Engineer: The target is an AlpA family phage regulatory protein from Hyphomicrobiaceae: MRLDNHPPSPPPAPPPFSDLQFLSMKEVCRLTGFSRTHIYRLERAGAFPRRRKLSLNKIGFLRSEVEAWVHSRPQPDLPTEDDA

The starting binder is an antibody Fv: VH: DVQLQESGPSLVKPSQTLSLTCSVTGDSISEKGWSWIRKFPGNRLEYMGYVDEEGDTAYNPSLKSRISITRDTSKNQYYLDLNSVTTEDTATYYCANDDGDYWGQGTLVTVSA VL: DIVLTQSPATLSVTPGNSVSLSCRASQSVFRALHWYQQKSHESPRLLIKYAKKLESGIPSRFSGSGSGTDFTLSINSVETEDFGMYFCQQLFIPHSTFGGGTKLEIK

Predicted structure:
Amino acid sequence: MRLDNHPPSPPPAPPPFSDLQFLSMKEVCRLTGFSRTHIYRLERAGAFPRRRKLSLNKIGFLRSEVEAWVHSRPQPDLPTEDDA
Amino acid sequence: DVQLQESGPSLVKPSQTLSLTCSVTGDSISEKGWSWIRKFPGNRLEYMGYVDEEGDTAYNPSLKSRISITRDTSKNQYYLDLNSVTTEDTATYYCANDDGDYWGQGTLVTVSA
Amino acid sequence: DIVLTQSPATLSVTPGNSVSLSCRASQSVFRALHWYQQKSHESPRLLIKYAKKLESGIPSRFSGSGSGTDFTLSINSVETEDFGMYFCQQLFIPHSTFGGGTKLEIK
Repeated sequence: MRLDNHPPSPPPAPPPFSDLQFLSMKEVCRLTGFSRTHIYRLERAGAFPRRRKLSLNKIGFLRSEVEAWVHSRPQPDLPTEDDA
Repeated sequence: DVQLQESGPSLVKPSQTLSLTCSVTGDSISEKGWSWIRKFPGNRLEYMGYVDEEGDTAYNPSLKSRISITRDTSKNQYYLDLNSVTTEDTATYYCANDDGDYWGQGTLVTVSA
Repeated sequence: DIVLTQSPATLSVTPGNSVSLSCRASQSVFRALHWYQQKSHESPRLLIKYAKKLESGIPSRFSGSGSGTDFTLSINSVETEDFGMYFCQQLFIPHSTFGGGTKLEIK
């Protein structure tokens, strides 16, 4: 996670979820470069972190899980062909 | 309740552009992904590509230089254009939603001189 | 591209017997695999979504199994209406691919 670490002591109230811990579908699409259609396929296929219920009417994806998923993507071989 | 219907020419000459329309009723195309698939003589299916909810596309690499999939959300239609056709493009063309649970009936397109 | 290899190419069966159809992927597609039936002069009919989920309206004699690279469509007690072509489709990469199909025919 590239966000700042929280300090260990009070205060207790976290900032709003959308800024710190959870990503909307739109944010997931922006970060991954995949469409909602493709994220949906991957999620149902067990190939992407599952969405979470945040409240009765709100869902999101846990930022740490999406970031771990991004980091787990295979890297290409080092370029020997002047890859751009 | 969702229905898809292909329309367009049944005969196209080599080197021309094959243009098909998929008309969708019972659902809005603006929030979902939509695909084109074709079936060759001999029962081989080929996925051609899709257009997503933002209007962005993904194409079969074998067709990438010749294919265009577009949509018009005001008409609730999406389109296939396949350029520079040959007799090898003779097939039954289907439109379908991304989940694959709704398909058009298919339209046979013959490419012949 | 992800290649899906279906086997056998043709499967002859007496109605009432059970069969299994194989689909193997050239790389893992996780559970991003659908099964379709297609009869002559008809559009493909979705049977199984995401490897194992039976589509609404499909008889319970159909079932799917597998994940990763090795997938099976099973039909218990084949009925005469089940004869036709069966295709697998991977949806793991955006532009999807289909297997070559298995023809299920009466023995």

How does it sit?

Analyst: Every structure and binding effect discussed here is computed, not measured. H: and L: mark heavy and light chain residues, numbered sequentially along each chain; target residues have no prefix.

The Fv sits around a target helix running from Arg36 to Ala45. At one end, H:Glu31 and H:Glu53 form salt bridges with Arg36. In the middle, Arg41 pairs with H:Asp98 and lies against H:Tyr50, L:Tyr50 and L:Leu91. Arg44 pairs with H:Asp99, with the like charges of L:Lys49 and L:Lys53 nearby. Light chain loops cover His38, Leu42, Ala45 and Ala47.

Engineer: What happens with H:Asp99Glu and L:Phe92Tyr?

Analyst: The design ranks higher and becomes the running best. H:Glu99 trades the Arg44 salt bridge for a hydrogen bond and packing with Tyr40, perhaps through its longer reach. L:Tyr92 keeps phenylalanine's contacts with Leu42 and Ala47 and its backbone hydrogen bond to His38. Neither change can be credited alone.

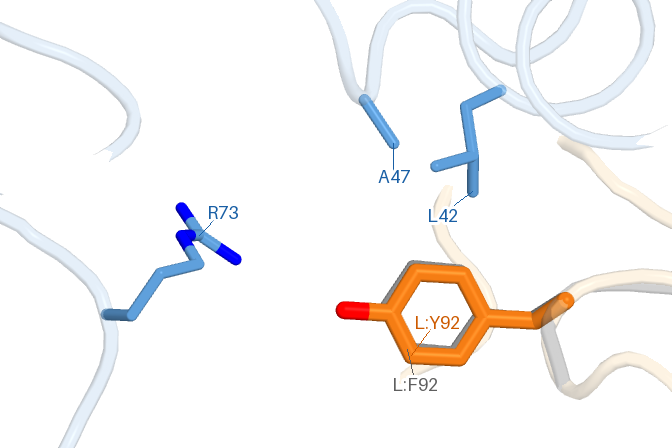
L:Phe92Tyr, with the old side chain gray, the new one orange, and target residues Leu42, Ala47 and Arg73 blue. Each close-up shows one of several predicted models, with close polar atoms joined by dashes; the text follows the consensus of the predictions, so the two can differ.

Engineer: And L:Leu91Trp with L:Pro94Thr?

Analyst: The calculation disfavors them. Tryptophan still lies against Arg41, but threonine loses proline's His38 contact and backbone bond to Arg41. L:Ile93 also releases Arg41 and H:Asp98 leaves Thr37, although H:Glu99 gains an Arg44 salt bridge. The bulkier ring or the threonine may unsettle the loop.

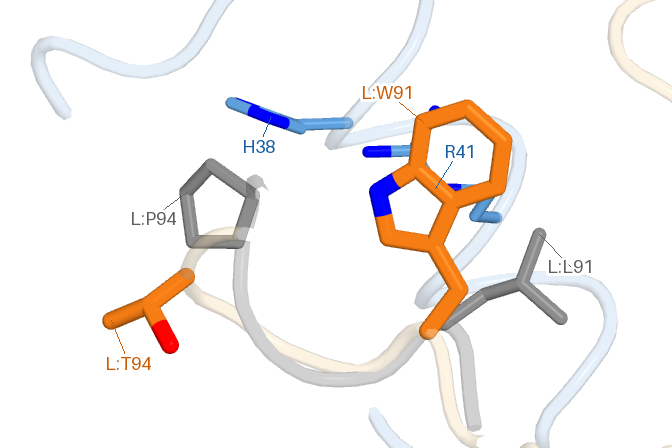
L:Leu91Trp and L:Pro94Thr beside His38 and Arg41.

Engineer: What about H:Tyr50Leu, H:Asp52Glu, L:Tyr50Val and L:Tyr92Asp?

Analyst: That design ranks far lower, and its placement is too uncertain to read new contacts. It removes two rings flanking Arg41 and puts a charge where tyrosine covered the nonpolar Leu42 and Ala47. Any of these could contribute.

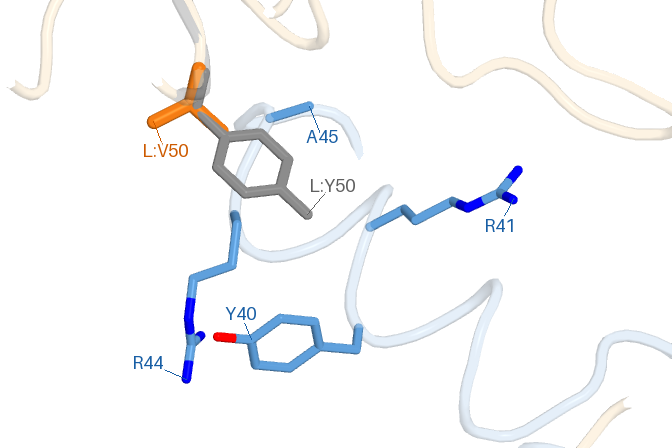
L:Tyr50Val laid onto the earlier design's pose, with Tyr40, Arg41, Arg44 and Ala45.

Engineer: How do L:Phe30Tyr and L:Pro94Asp fare?

Analyst: They rank lower. Either ring at L:30 rests on Ala47, but aspartate only grazes His38 and Arg41, where proline supplied packing and a backbone hydrogen bond. That loosening may be the cost.

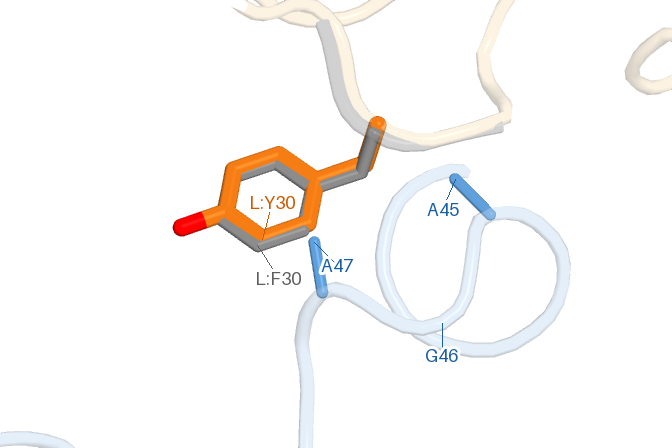
L:Phe30Tyr beside Ala45, Gly46 and Ala47.

Engineer: And L:Ile93Glu with L:Pro94Glu?

Analyst: The ranking is about level, so the running best stays. Both positions keep their bonds to Arg41, and L:Glu94 still meets His38. Those bonds use the binder's backbone, which may explain why quite different side chains can serve.

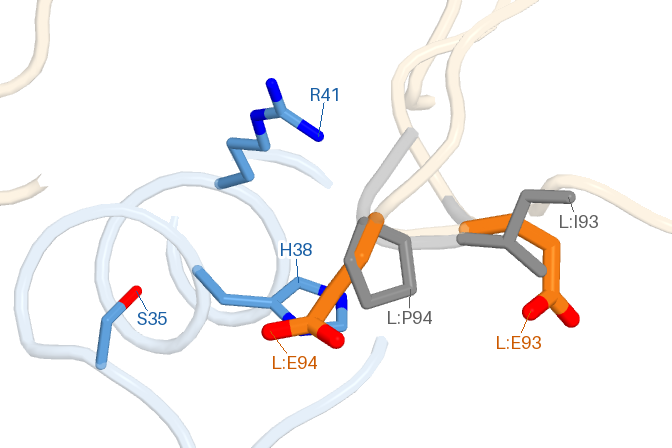
L:Ile93Glu and L:Pro94Glu with Ser35, His38 and Arg41.

Engineer: What comes of H:Glu31Ser, H:Glu53Gln, L:Arg31Lys and L:Pro94Ser?

Analyst: This set is disfavored. Both heavy chain changes remove salt bridges to Arg36, and H:Gln53 also loses hydrogen bonds to Arg36 and Thr37. The light chain replacements keep their contacts. H:Glu54 picks up an Arg36 salt bridge and H:Asp52 bonds to that arginine's backbone, apparently without making up the loss.

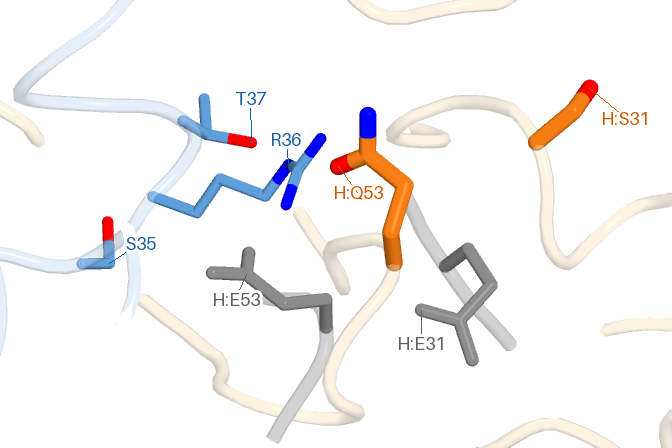
H:Glu53Gln and H:Glu31Ser near Ser35, Arg36 and Thr37.

Engineer: How about H:Lys32Leu and H:Asp98Glu?

Analyst: The pair ranks lower. H:32 only brushes Thr37 either way. H:Glu98 keeps the Arg41 salt bridge, but L:Ile93 and L:Pro94 lose their backbone bonds to that arginine, and H:Tyr50 loses its bond to Ser35. The longer acid may nudge Arg41 away from its other partners.

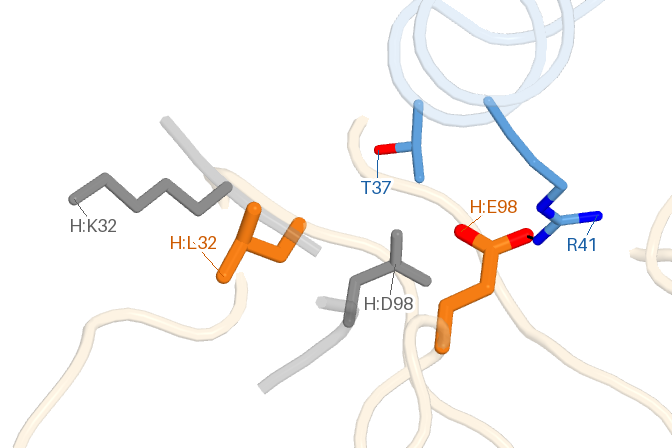
H:Asp98Glu and H:Lys32Leu with Thr37 and Arg41.

Engineer: And H:Glu53Thr with L:Ala32Thr?

Analyst: They are strongly disfavored, with no reliable placement on the target. Threonine cannot reproduce H:Glu53's salt bridge to Arg36, and a branched side chain at L:32 might crowd the area near Ala45. Both explanations are inferences.

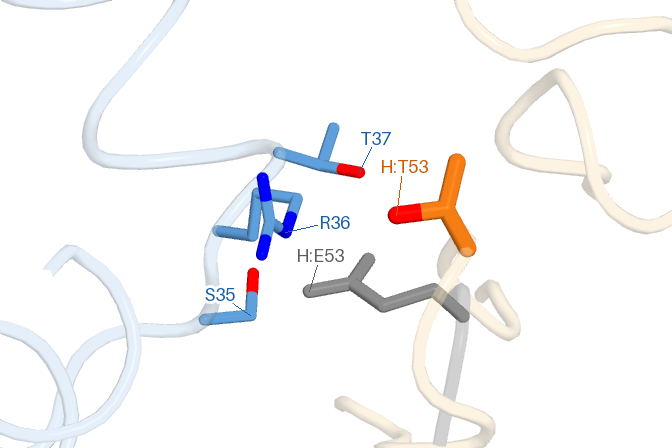
H:Glu53Thr beside Ser35, Arg36 and Thr37.

Engineer: What do H:Gly33Ala and L:Lys53Glu do?

Analyst: The calculation favors them, and both join the running best. Alanine's methyl group rests on Thr37, which glycine hardly reached. L:Glu53 forms a salt bridge with Arg44, where lysine had no lasting contact. Added packing and complementary charge plausibly outweigh the loss of L:Ile93's backbone bond to Arg41.

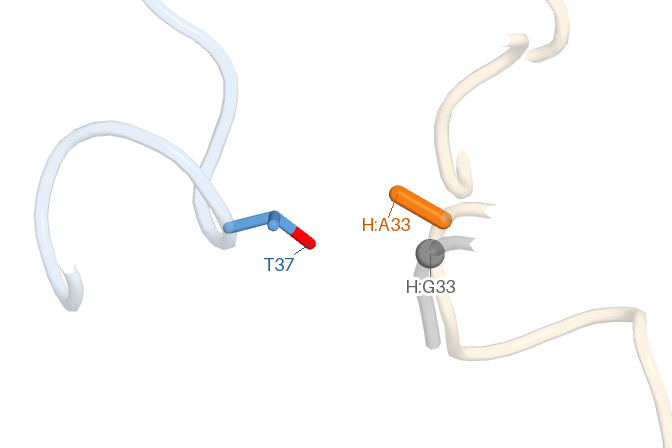
H:Gly33Ala next to Thr37.

Engineer: What about H:Glu53Asp, H:Asp98Ser, L:Tyr50Met and L:Leu91Met?

Analyst: Together they rank lower. The shorter H:Asp53 keeps its Arg36 salt bridge but loses the packing there and the Thr37 hydrogen bond. H:Ser98 offers Arg41 a hydrogen bond in place of a salt bridge. Both methionines preserve the earlier contacts, so the heavy chain losses seem the likelier cause.

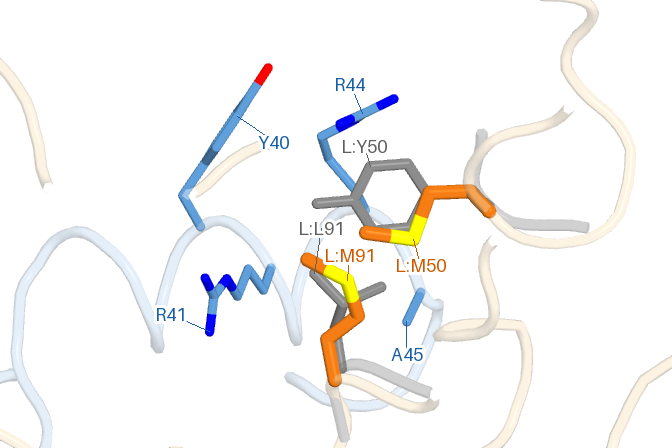
L:Tyr50Met and L:Leu91Met with Tyr40, Arg41, Arg44 and Ala45.

Engineer: And H:Ala33Gly, L:Tyr92Phe, L:Ile93Leu and L:Pro94Gln?

Analyst: That combination is disfavored. Glycine gives up the Thr37 packing, phenylalanine lacks the hydrogen bond that L:Tyr92 makes to Arg73 in the running best, and glutamine loses proline's contact with Phe34. L:Leu93 regains a backbone bond to Arg41, seemingly too little to compensate.

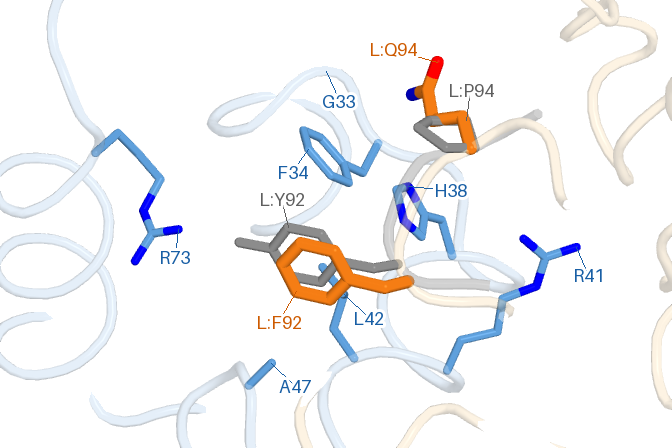
L:Tyr92Phe and L:Pro94Gln among Phe34, His38, Arg41, Leu42, Ala47 and Arg73.

Engineer: How does H:Asp98Tyr with L:Leu91Thr compare?

Analyst: It ranks lower. Both new residues touch Arg41 and hydrogen-bond to it, but the salt bridge disappears, as does L:Pro94's backbone bond. Neutral partners may be a poor substitute for a carboxylate beside this enclosed arginine.

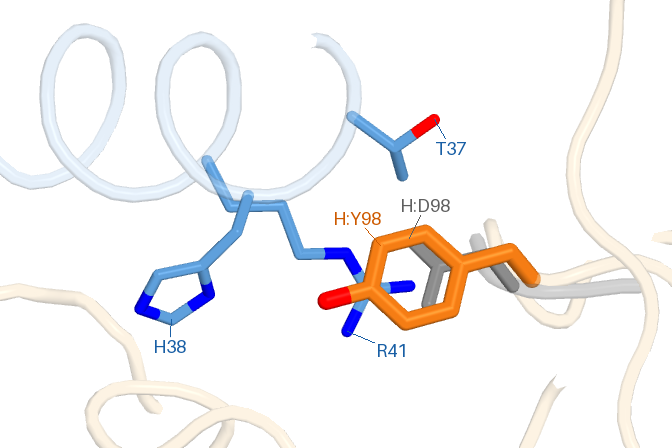
H:Asp98Tyr near Thr37, His38 and Arg41.

Engineer: What about L:Phe30Tyr and L:Pro94Asp on the present running best?

Analyst: Again the calculation disfavors them. Tyrosine covers Ala45 and Ala47 as phenylalanine did. Aspartate makes backbone hydrogen bonds to His38 and Arg41 but loses proline's packing against Phe34 and His38, which may matter more here.

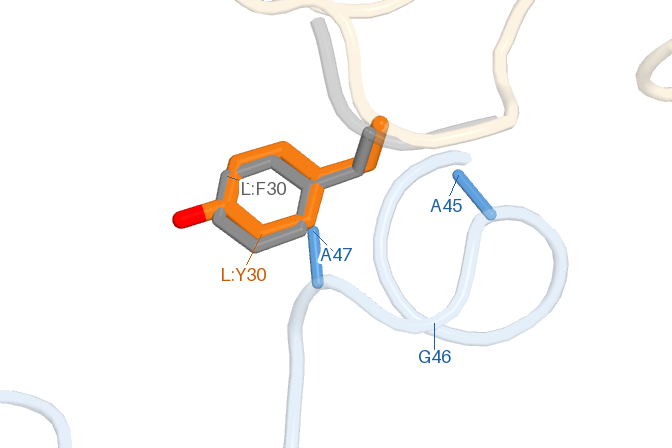
L:Phe30Tyr with Ala45, Gly46 and Ala47.

Engineer: And H:Asp52Ser with L:Phe30Asn?

Analyst: This design ranks far lower. H:52 only skims Ser35 before and after. L:Asn30 gains a hydrogen bond to the Gly46 backbone and still meets Ala47, but leaves Ala45. A ring probably suits these alanines better, though the contacts hardly explain so large a drop.

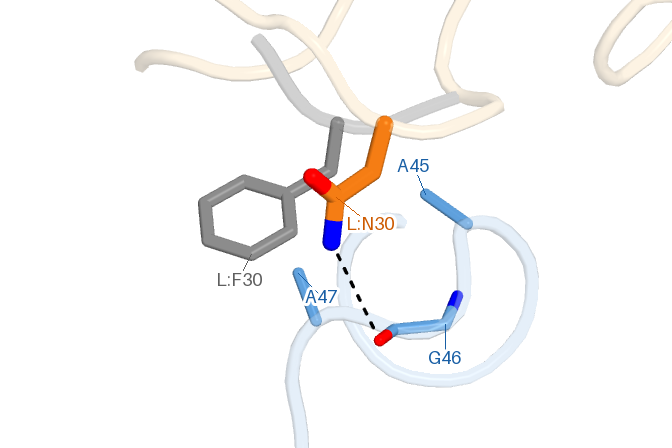
L:Phe30Asn beside Ala45, Gly46 and Ala47.

Engineer: What follows from H:Tyr50Phe, H:Asp52Ser, L:Tyr50Arg and L:Tyr92Phe?

Analyst: They are heavily disfavored, and no dependable pose emerges. Arginine at L:50 would put positive charge beside Arg41 and Arg44, a plausible source of repulsion. L:Phe92 also lacks the hydroxyl to bond with Arg73, but the individual effects cannot be separated.

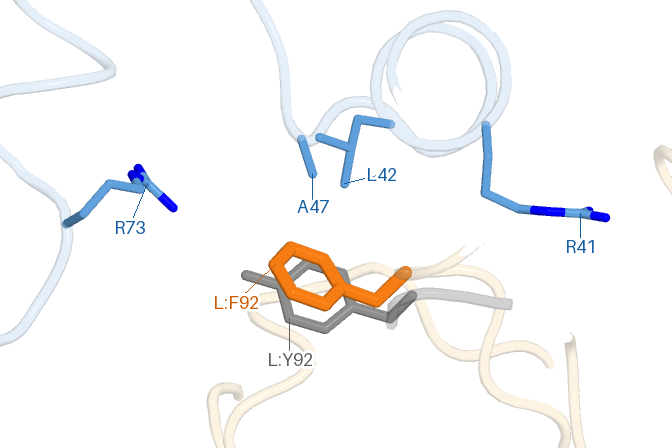
L:Tyr92Phe with Arg41, Leu42, Ala47 and Arg73.

Engineer: How about H:Glu53Gln, H:Glu54Asp, L:Phe30Tyr and L:Pro94Asp?

Analyst: The design ranks higher, and all four enter the running best. H:Gln53 still lies against Arg36 but loses its salt bridge and Thr37 bond. H:Asp54 now packs and pairs with Arg36, where glutamate had no stable contact. H:Asp52 takes up bonding to Thr37, and H:Asp56 meets Ser35. L:Tyr30 keeps both alanine contacts, while L:Asp94 retains only His38.

The two light chain changes alone ranked lower on the same parent, so the heavy chain pair makes the difference here, perhaps by refitting its loop around Arg36 and Thr37.

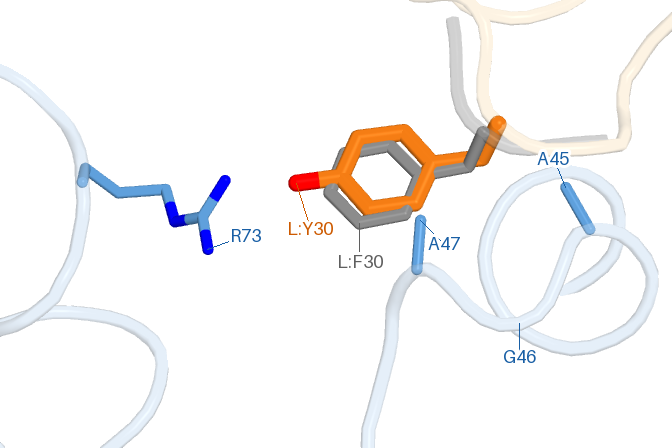
L:Phe30Tyr near Ala45, Gly46, Ala47 and Arg73.

Engineer: And H:Ala33Val with L:Tyr50Gly?

Analyst: They rank much lower, leaving the pose unresolved. Glycine removes the ring that spanned Arg41, Arg44 and Ala45, while valine may be too bulky where alanine met Thr37.

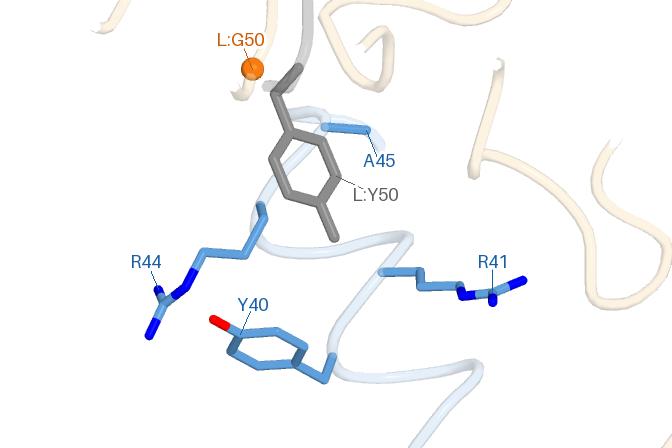
L:Tyr50Gly with Tyr40, Arg41, Arg44 and Ala45.

Engineer: What about L:Tyr30Phe and L:Ala32Phe?

Analyst: The calculation strongly disfavors the pair and gives no trustworthy placement. Phenylalanine at L:30 fitted earlier designs, so suspicion falls on L:32, where alanine sat just within reach of Ala45 and a ring may not fit.

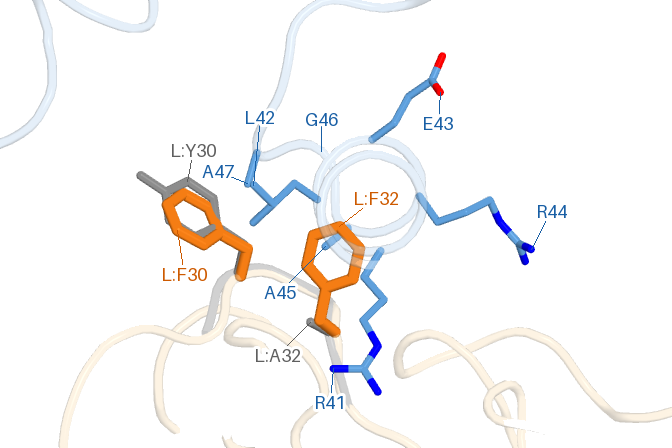
L:Tyr30Phe and L:Ala32Phe laid onto the earlier design's pose, with Arg41 through Ala47.

Engineer: Which design is best overall?

Analyst: The one carrying H:Gly33Ala, H:Glu53Gln, H:Glu54Asp, H:Asp99Glu, L:Phe30Tyr, L:Lys53Glu, L:Phe92Tyr and L:Pro94Asp. It ranks far higher than the start, with moderate confidence in its predicted interface.

Its sequence is: VH: DVQLQESGPSLVKPSQTLSLTCSVTGDSISEKAWSWIRKFPGNRLEYMGYVDQDGDTAYNPSLKSRISITRDTSKNQYYLDLNSVTTEDTATYYCANDEGDYWGQGTLVTVSA VL: DIVLTQSPATLSVTPGNSVSLSCRASQSVYRALHWYQQKSHESPRLLIKYAKELESGIPSRFSGSGSGTDFTLSINSVETEDFGMYFCQQLYIDHSTFGGGTKLEIK

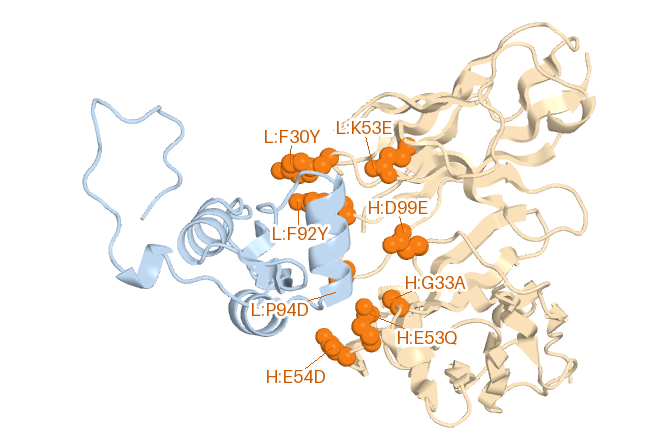
The whole final complex, with the target pale blue, the binder pale orange, and side chains that differ from the start as orange spheres.

Engineer: What does this target want from a binder?

Analyst: The predictions favor a well-placed acid for each arginine on the helix: H:Asp54 for Arg36, H:Asp98 for Arg41 and L:Glu53 for Arg44. Arg36's partner can move between positions. Arg41, enclosed by H:Tyr50, L:Tyr50 and L:Leu91, appears less accommodating, since every design replacing H:Asp98 ranks lower, even with glutamate.

Around those charges, they favor alanine at H:33 against Thr37, H:Asp52 as that threonine's hydrogen-bond partner, and H:Glu99 reaching Tyr40. Aromatic rings at L:30 and L:92 cover the nonpolar patch of Leu42, Ala45 and Ala47. L:93 and L:94 accept some variety, apparently depending on how their loop sits against His38 and Arg41.

The predictions disfavor designs that replace L:Tyr50, enlarge L:Ala32, or remove the ring at L:30 or L:92. Because the changes come in groups, these preferences for single positions remain inferences.